Editing a nanobody against 7,8-dihydroneopterin aldolase

The target is 7,8-dihydroneopterin aldolase from Gammaproteobacteria: MDSILIEGLEVDTIIGVHEHERNNRQPVVIDLELSVDITAAAQSDNLGDTVSYGDIARAVTALVEESRYQLVETLAERIATMVLADFDVEGVRVKVAKPAAVPNARTVAVSIERSA

The starting nanobody, numbered sequentially along its chain, is: QVQLQESGGGLVQAGGSLRLSCAASGNVFGLKIMGWYRQAPGKERELVASILYSGLSDYADSVKGRFTISRDNAKNTVYLQMNSLKPEDTAVYYCAASRRSRGLEGRNPRSQYAYWGQGTQVTVSS

Computed backbone of the complex, before any changes:
Amino acid sequence: MDSILIEGLEVDTIIGVHEHERNNRQPVVIDLELSVDITAAAQSDNLGDTVSYGDIARAVTALVEESRYQLVETLAERIATMVLADFDVEGVRVKVAKPAAVPNARTVAVSIERSA
Amino acid sequence: QVQLQESGGGLVQAGGSLRLSCAASGNVFGLKIMGWYRQAPGKERELVASILYSGLSDYADSVKGRFTISRDNAKNTVYLQMNSLKPEDTAVYYCAASRRSRGLEGRNPRSQYAYWGQGTQVTVSS
Repeated sequence: MDSILIEGLEVDTIIGVHEHERNNRQPVVIDLELSVDITAAAQSDNLGDTVSYGDIARAVTALVEESRYQLVETLAERIATMVLADFDVEGVRVKVAKPAAVPNARTVAVSIERSA
Repeated sequence: QVQLQESGGGLVQAGGSLRLSCAASGNVFGLKIMGWYRQAPGKERELVASILYSGLSDYADSVKGRFTISRDNAKNTVYLQMNSLKPEDTAVYYCAASRRSRGLEGRNPRSQYAYWGQGTQVTVSS
């Protein structure tokens, strides 16, 4: 299956269980892989024959900015659910990274895949 | 089967406000996008505003800043708050819905909306 990638979407949000995390925004990094057949769009060159990755990015950014979840697992699940609710994609793989979570690691991330 | 029922239309003077409602009933699961179209006499039906299940929305340029679309998923109802109304806004307003969505305006042609209401008249006098 063809895919559309949105990589490195940085968003400040409230995430985590610790008191300083409940009261201070921190960046998370979102990667999305959208399973879609791009054949019709490639043949027609028509905007109406493809999903809008701009709208997907805007919707995900808004959801994450407004969220206050404790777990990255929860945030990832909510992103996947929203993308499938709003857009005609066959599936979505969502990676949510929390770069500051473990001091001696480059990042900690959860990655999930959900199908329509 | 999805049924859409508009309400809230009427006569208002220029500069006034109206709030349209559209209640969806029947098999409403999976409605991804809802929107408002309007049709003035002798003109083609045109998109006014659309909104995704999540609340992400877009507007025709002629109504930006004056109209606000919103959606209450628990009630399966979409609203159009129309402020600073002009005589040019006079039209029959139609609610539309689809289980398909590629995004917002420009991505979902009018023909992809499977469900339509009967319309409500909005008349703006000068």

Every structure and every effect on binding here is computed, so read them as plausible estimates and not as measurements.

The first variant combines Ser101Ala, Leu104Gly and Arg107Glu in the binder's CDR3. Ser101 hydrogen-bonds to target Asp86 and Asp88, the Leu104 backbone bonds to target Asp55, and Arg107 lies against target Leu47 and Ser52 while bonding to the backbone of Thr50 and Val51. Predicted affinity falls sharply, so the starting design remains the parent, the best so far and the base for new edits. No reliable pose emerges. Glutamate may suit this acidic surface poorly and glycine may loosen the loop, but their effects cannot be separated.

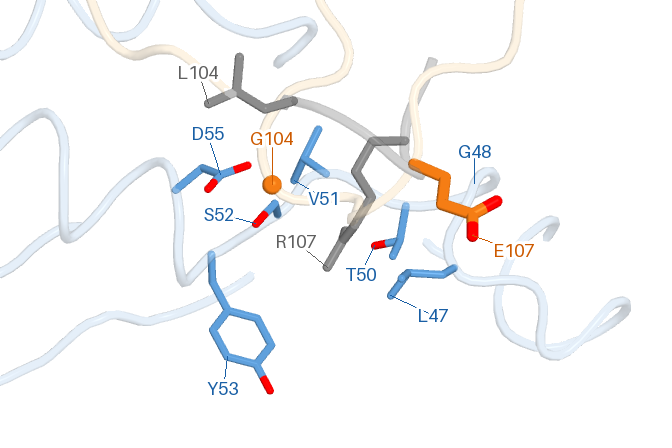
Arg107Glu and Leu104Gly are laid onto the parent's pose near target Leu47, Ser52 and Asp55, with old side chains gray, new ones orange and target residues blue. In every panel, a dashed line is a polar contact in that particular model; the text goes by what most predictions agree on, which may be fewer bonds.

Next come Ser57Ile, Arg100Tyr and Arg107Gln. Binder Ser57 in CDR2 has no lasting contact, Arg100 forms a salt bridge with target Asp88, and Arg107 holds the target backbone at Thr50 and Val51. In short, binding is predicted to be worse. The binder's placement is uncertain, so contacts cannot show which edit is responsible.

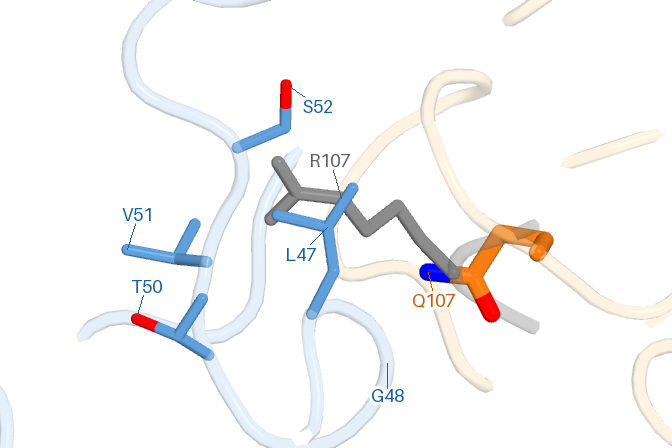
Arg107Gln is shown with target Leu47, Gly48, Thr50, Val51 and Ser52.

Another variant carries Leu56Trp, Ser101Val and Gly103Asn. Binder Leu56 rests on target Asp55 and Arg58, Ser101 bonds to the target backbone at Asp86 and Asp88, and Gly103 grazes target Ser52, Asp55 and Phe87. The result is a large predicted loss of affinity, with no dependable pose. All three edits add bulk at the interface, making crowding a plausible cause.

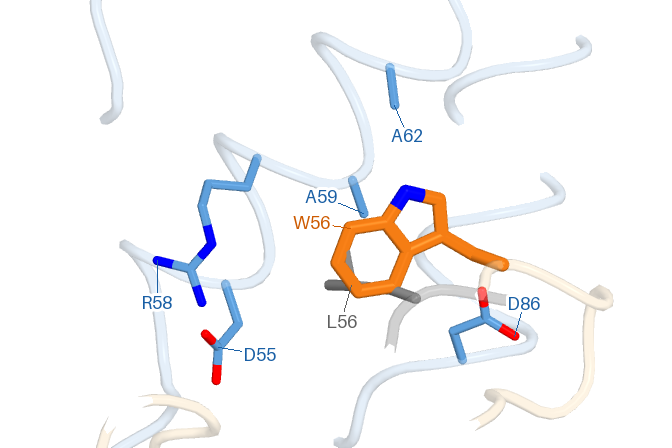
Leu56Trp is shown with target Asp55, Arg58, Ala59, Ala62 and Asp86.

Ser101Ala now appears alone. The serine bonds through its hydroxyl to the backbone of target Asp86, and through its own backbone to that of Asp88. Predicted affinity is about maintained, and the parent stays. Alanine keeps the Asp88 bond, while binder Lys32 gains a hydrogen bond to target Ala85 and Arg107 gains bonds to target Leu47 and Ser52. The hydroxyl seems dispensable, and this edit alone does not account for the first variant's loss.

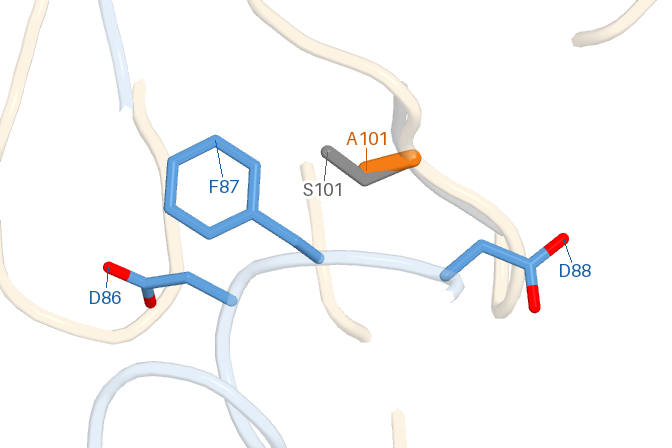
Ser101Ala is shown with target Asp86, Phe87 and Asp88.

Gly103His puts a ring where the binder only brushes target Ser52, Asp55 and Phe87. The prediction comes down to weaker binding. The histidine settles against target Leu47 and Ser52, and binder Lys32 and Arg102 gain polar contacts, but Arg107 loses its hold on target Thr50, Val51 and Ser52. The ring probably competes with Arg107 for space, a reminder to check what a new contact displaces.

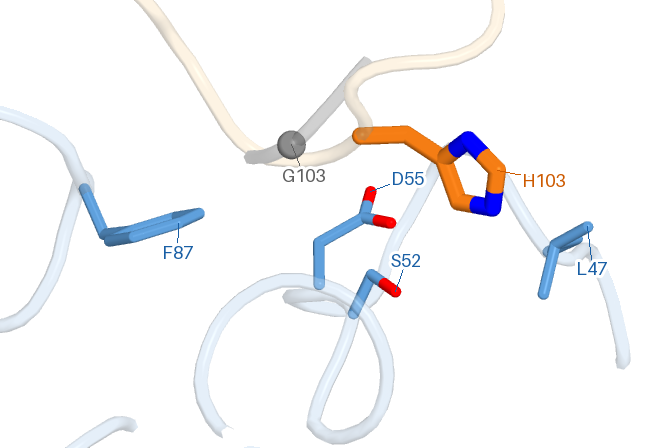
Gly103His is shown with target Leu47, Ser52, Asp55 and Phe87.

Tyr53Phe removes the hydroxyl from a CDR2 residue that leans on target Ala85 and bonds through its backbone to Asp86. Predicted affinity comes out level with the parent, and the edit is not kept. Phenylalanine makes the same contacts, suggesting that the ring and backbone do the work.

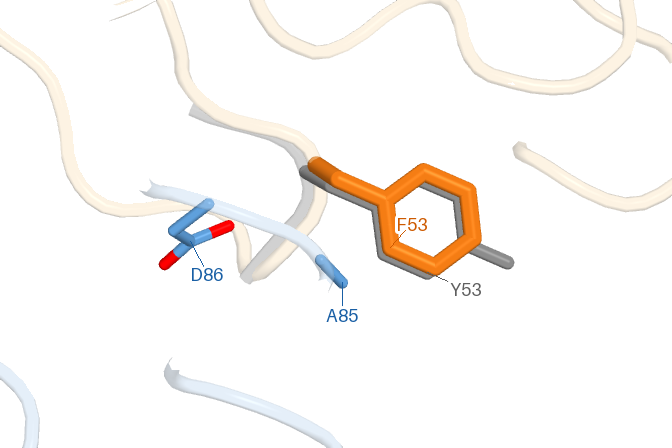
Tyr53Phe is shown with target Ala85 and Asp86.

Ser54Asp, Ser101His and Leu104Asp arrive together. Binder Ser54 touches target Met82 and bonds to Asp86 through both side chain and backbone. Ser101 bonds to target Asp86 and Asp88, and the Leu104 backbone to target Asp55. This variant's modelled affinity decreases greatly, and it cannot be placed with confidence. The new carboxylates would sit near target aspartates, so repulsion is a likely contributor, and histidine may be too large for position 101.

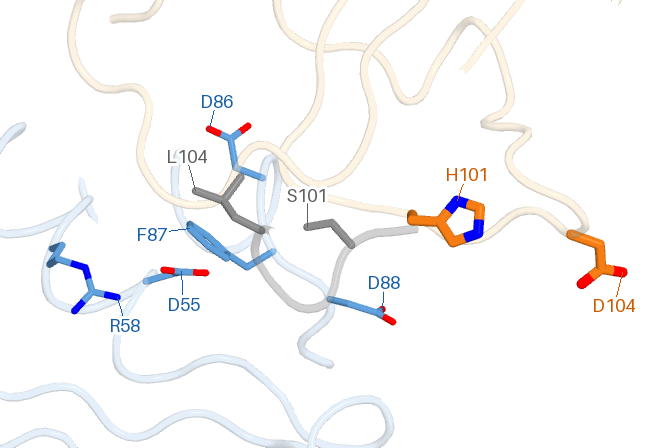
Ser101His and Leu104Asp are shown with target Asp55, Arg58, Asp86, Phe87 and Asp88.

Arg107Asn shortens and neutralizes the side chain that spans target Leu47, Thr50, Val51 and Ser52. Put briefly, better binding is expected, and this variant becomes the parent. Asparagine still touches target Leu47 and bonds to the backbone of Gly48. Elsewhere, binder Lys32 gains a bond to target Ala85, and binder Asp58 forms a salt bridge with target Arg58 while approaching the like-charged Asp55. A compact amide may fit this stretch of backbone more easily and let the rest of the binder settle.

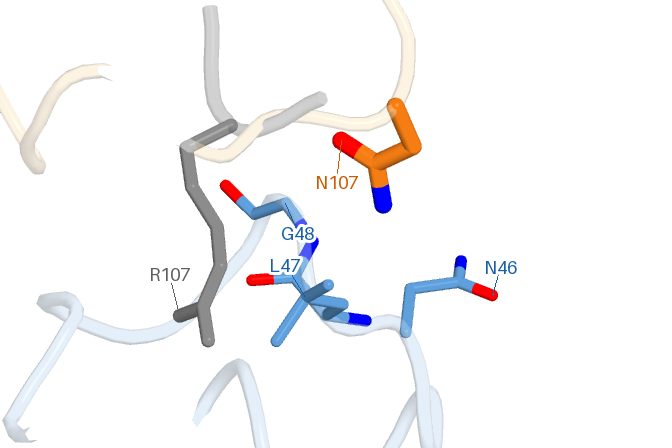
Arg107Asn is shown near target Asn46, Leu47 and Gly48, with the old binder laid onto the new pose.

The next variant combines Lys32Arg, Arg100Asn and Arg110Glu. Binder Lys32 in CDR1 bonds to the backbone of target Leu84 and Ala85 and touches Phe87, Arg100 pairs with target Asp88, and Arg110 has no consistent partner. The edits bring a predicted affinity gain, and all three are carried forward. Arg32 bonds to the backbone of target Leu84 and Phe87 and lies along Ala85, Asp86 and Phe87. Asn100 only skims target Asp88, and Glu110 remains unengaged. Binder Asn107 now touches target Ser52 and Gln112 bonds to target Gly48, while Glu105 loses its bonds to target Ser52 and Asp55 but also escapes the latter's negative charge. Arginine's broad hydrogen-bonding group may help, though no edit is isolated here.

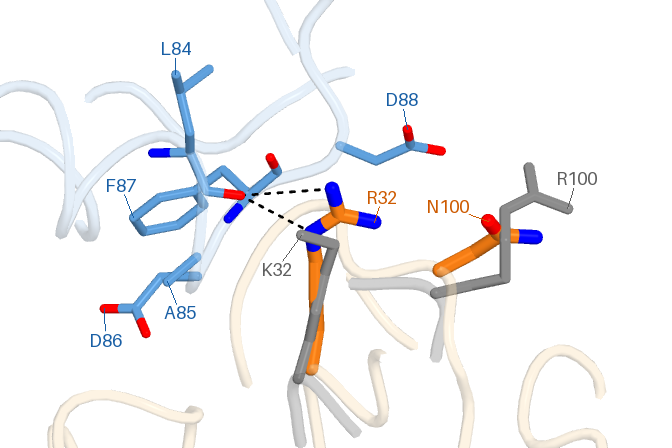
Lys32Arg and Arg100Asn are shown with target Leu84 through Asp88.

Asn100Thr changes the residue that skims target Asp88. The variant's computed affinity decreases, so asparagine stays. Threonine sits more firmly against Asp88, binder Arg32 gains a salt bridge to it, and Glu105 recovers its hydrogen bonds, but Asn107 loses contact with target Thr50 and Ser52. Branching close to the backbone may shift CDR3, although these mixed changes do not clearly explain the result.

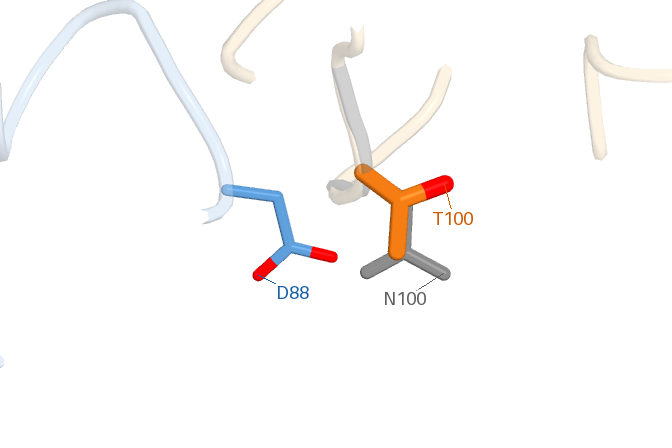
Asn100Thr is shown with target Asp88.

Ser101Lys places a long, positive side chain where serine bonds to the backbone of target Asp86 and Asp88. The upshot is far worse predicted binding, with no trustworthy pose. Lysine might look attractive beside aspartates, but binder and target backbones meet here and probably leave it too little room.

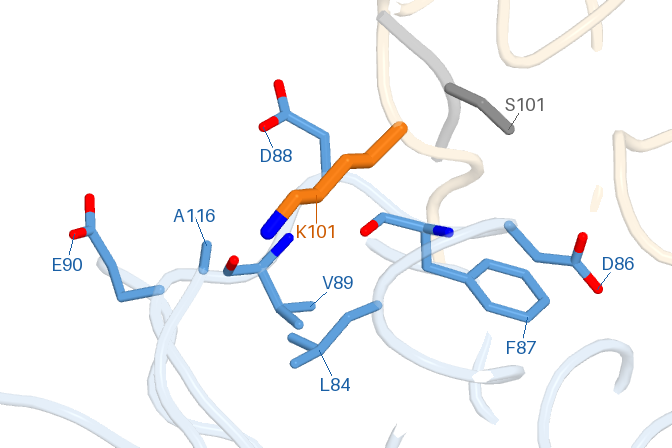
Ser101Lys is laid onto the parent's pose near target Asp86, Phe87, Asp88 and Glu90.

Arg32Met replaces the side chain that bonds to the backbone of target Leu84 and Phe87 and covers the residues between them. This gives a predicted affinity loss, and arginine is retained. Methionine lies against target Asp86, Phe87 and Asp88 but makes neither hydrogen bond. Backbone carbonyls are often exposed where a helix ends, as the target's does here, so this position probably needs hydrogen-bond donors as well as length.

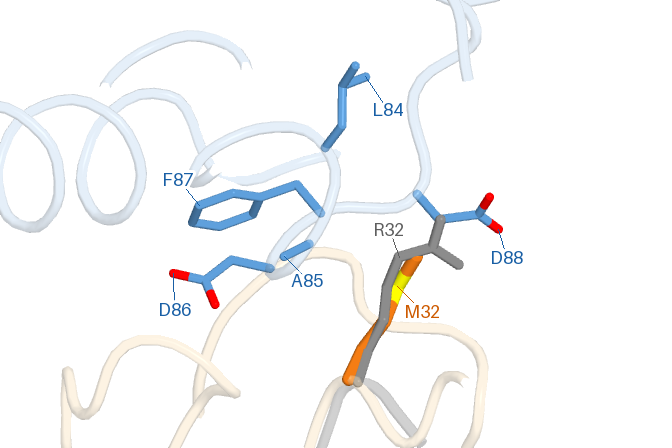
Arg32Met is shown with target Leu84 through Asp88.

Arg32Tyr, Leu56Arg and Gly106Lys are tried together. Binder Arg32 holds that helix end, Leu56 rests on target Asp55, Arg58 and Ala59, and Gly106 lightly meets target Leu47 and Gly48. Predicted affinity drops steeply, and no convincing arrangement is found. Tyrosine may fail to reproduce arginine's bonds, Arg56 may repel target Arg58, and lysine may crowd the loop, but each remains a guess.

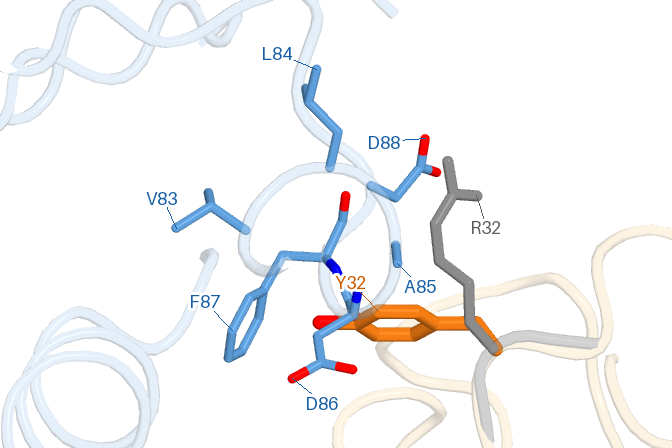
Arg32Tyr is laid onto the parent's pose near target Val83 through Asp88.

Gln112Thr shortens a CDR3 side chain that bonds to the backbone of target Gly48. In brief, little change in binding is expected, and the parent keeps glutamine. Threonine makes no persistent contact, which suggests that the lost bond contributes little.

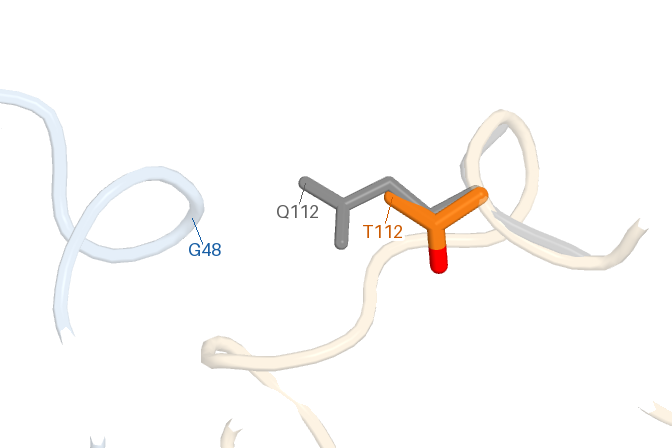
Gln112Thr is shown with target Gly48.

Ser101Ala is tried on the current parent, where serine still bonds to the backbone of target Asp86 and Asp88. It yields a predicted affinity gain and is kept. Alanine preserves the backbone bond to Asp88 and gives up the bond to Asp86, so the contacts do not explain the improvement. The same edit was neutral in the starting design, which suggests that its value depends on the surrounding residues.

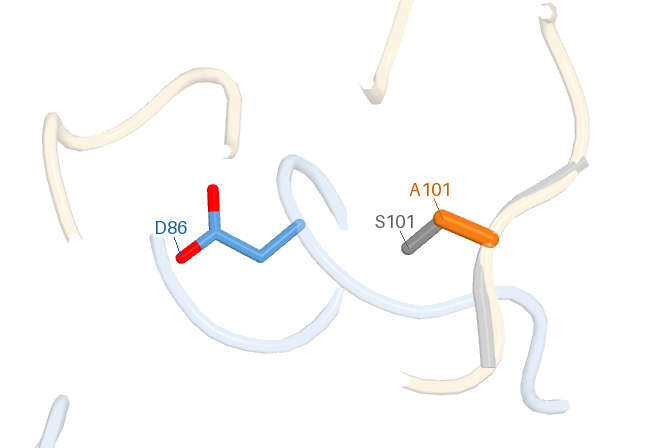
Ser101Ala is shown with target Asp86.

The best design overall carries Lys32Arg, Arg100Asn, Ser101Ala, Arg107Asn and Arg110Glu. Its interface is modelled with confidence, and it is predicted to bind far better than the starting nanobody.

Its sequence is: QVQLQESGGGLVQAGGSLRLSCAASGNVFGLRIMGWYRQAPGKERELVASILYSGLSDYADSVKGRFTISRDNAKNTVYLQMNSLKPEDTAVYYCAASRNARGLEGNNPESQYAYWGQGTQVTVSS

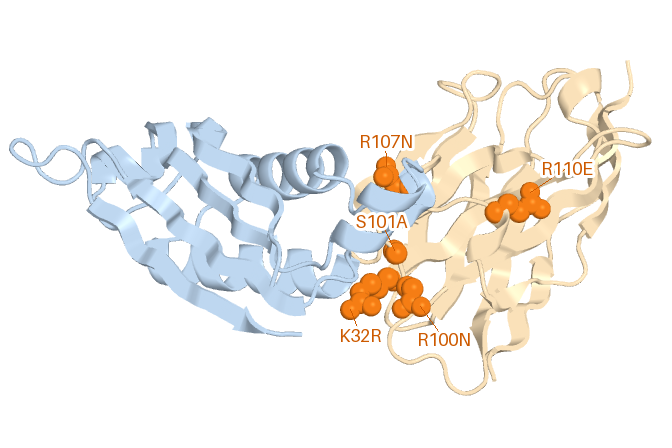
The whole final complex shows the target in pale blue and the binder in pale orange, with side chains that differ from the start as orange spheres.

The predictions favor a binder that hydrogen-bonds to two stretches of target backbone, Leu84 to Asp88 and Leu47 to Ser52. Along the first, they favor a long hydrogen-bond donor at binder position 32, where arginine beats methionine, and a small residue at 101, where every variant larger than serine fares much worse. At binder position 100, asparagine is preferred to threonine, and the original salt bridge appears unnecessary. Along the second stretch, they favor the short amide of Asn107 and glycine over histidine at 103. Binder Arg102 also lies along this stretch, though no edit tests it.

CDR2 completes the modelled interface, with Leu52, either tyrosine or phenylalanine at 53, and Ser54 gathered around target Asp86, and with Leu56 and Asp58 facing target Arg58. The predictions argue against bulk at binder positions 101 and 103. Less firmly, because the evidence comes from combined edits, they also argue against acidic side chains at 54, 104 and 107 and against larger ones at 56 and 106.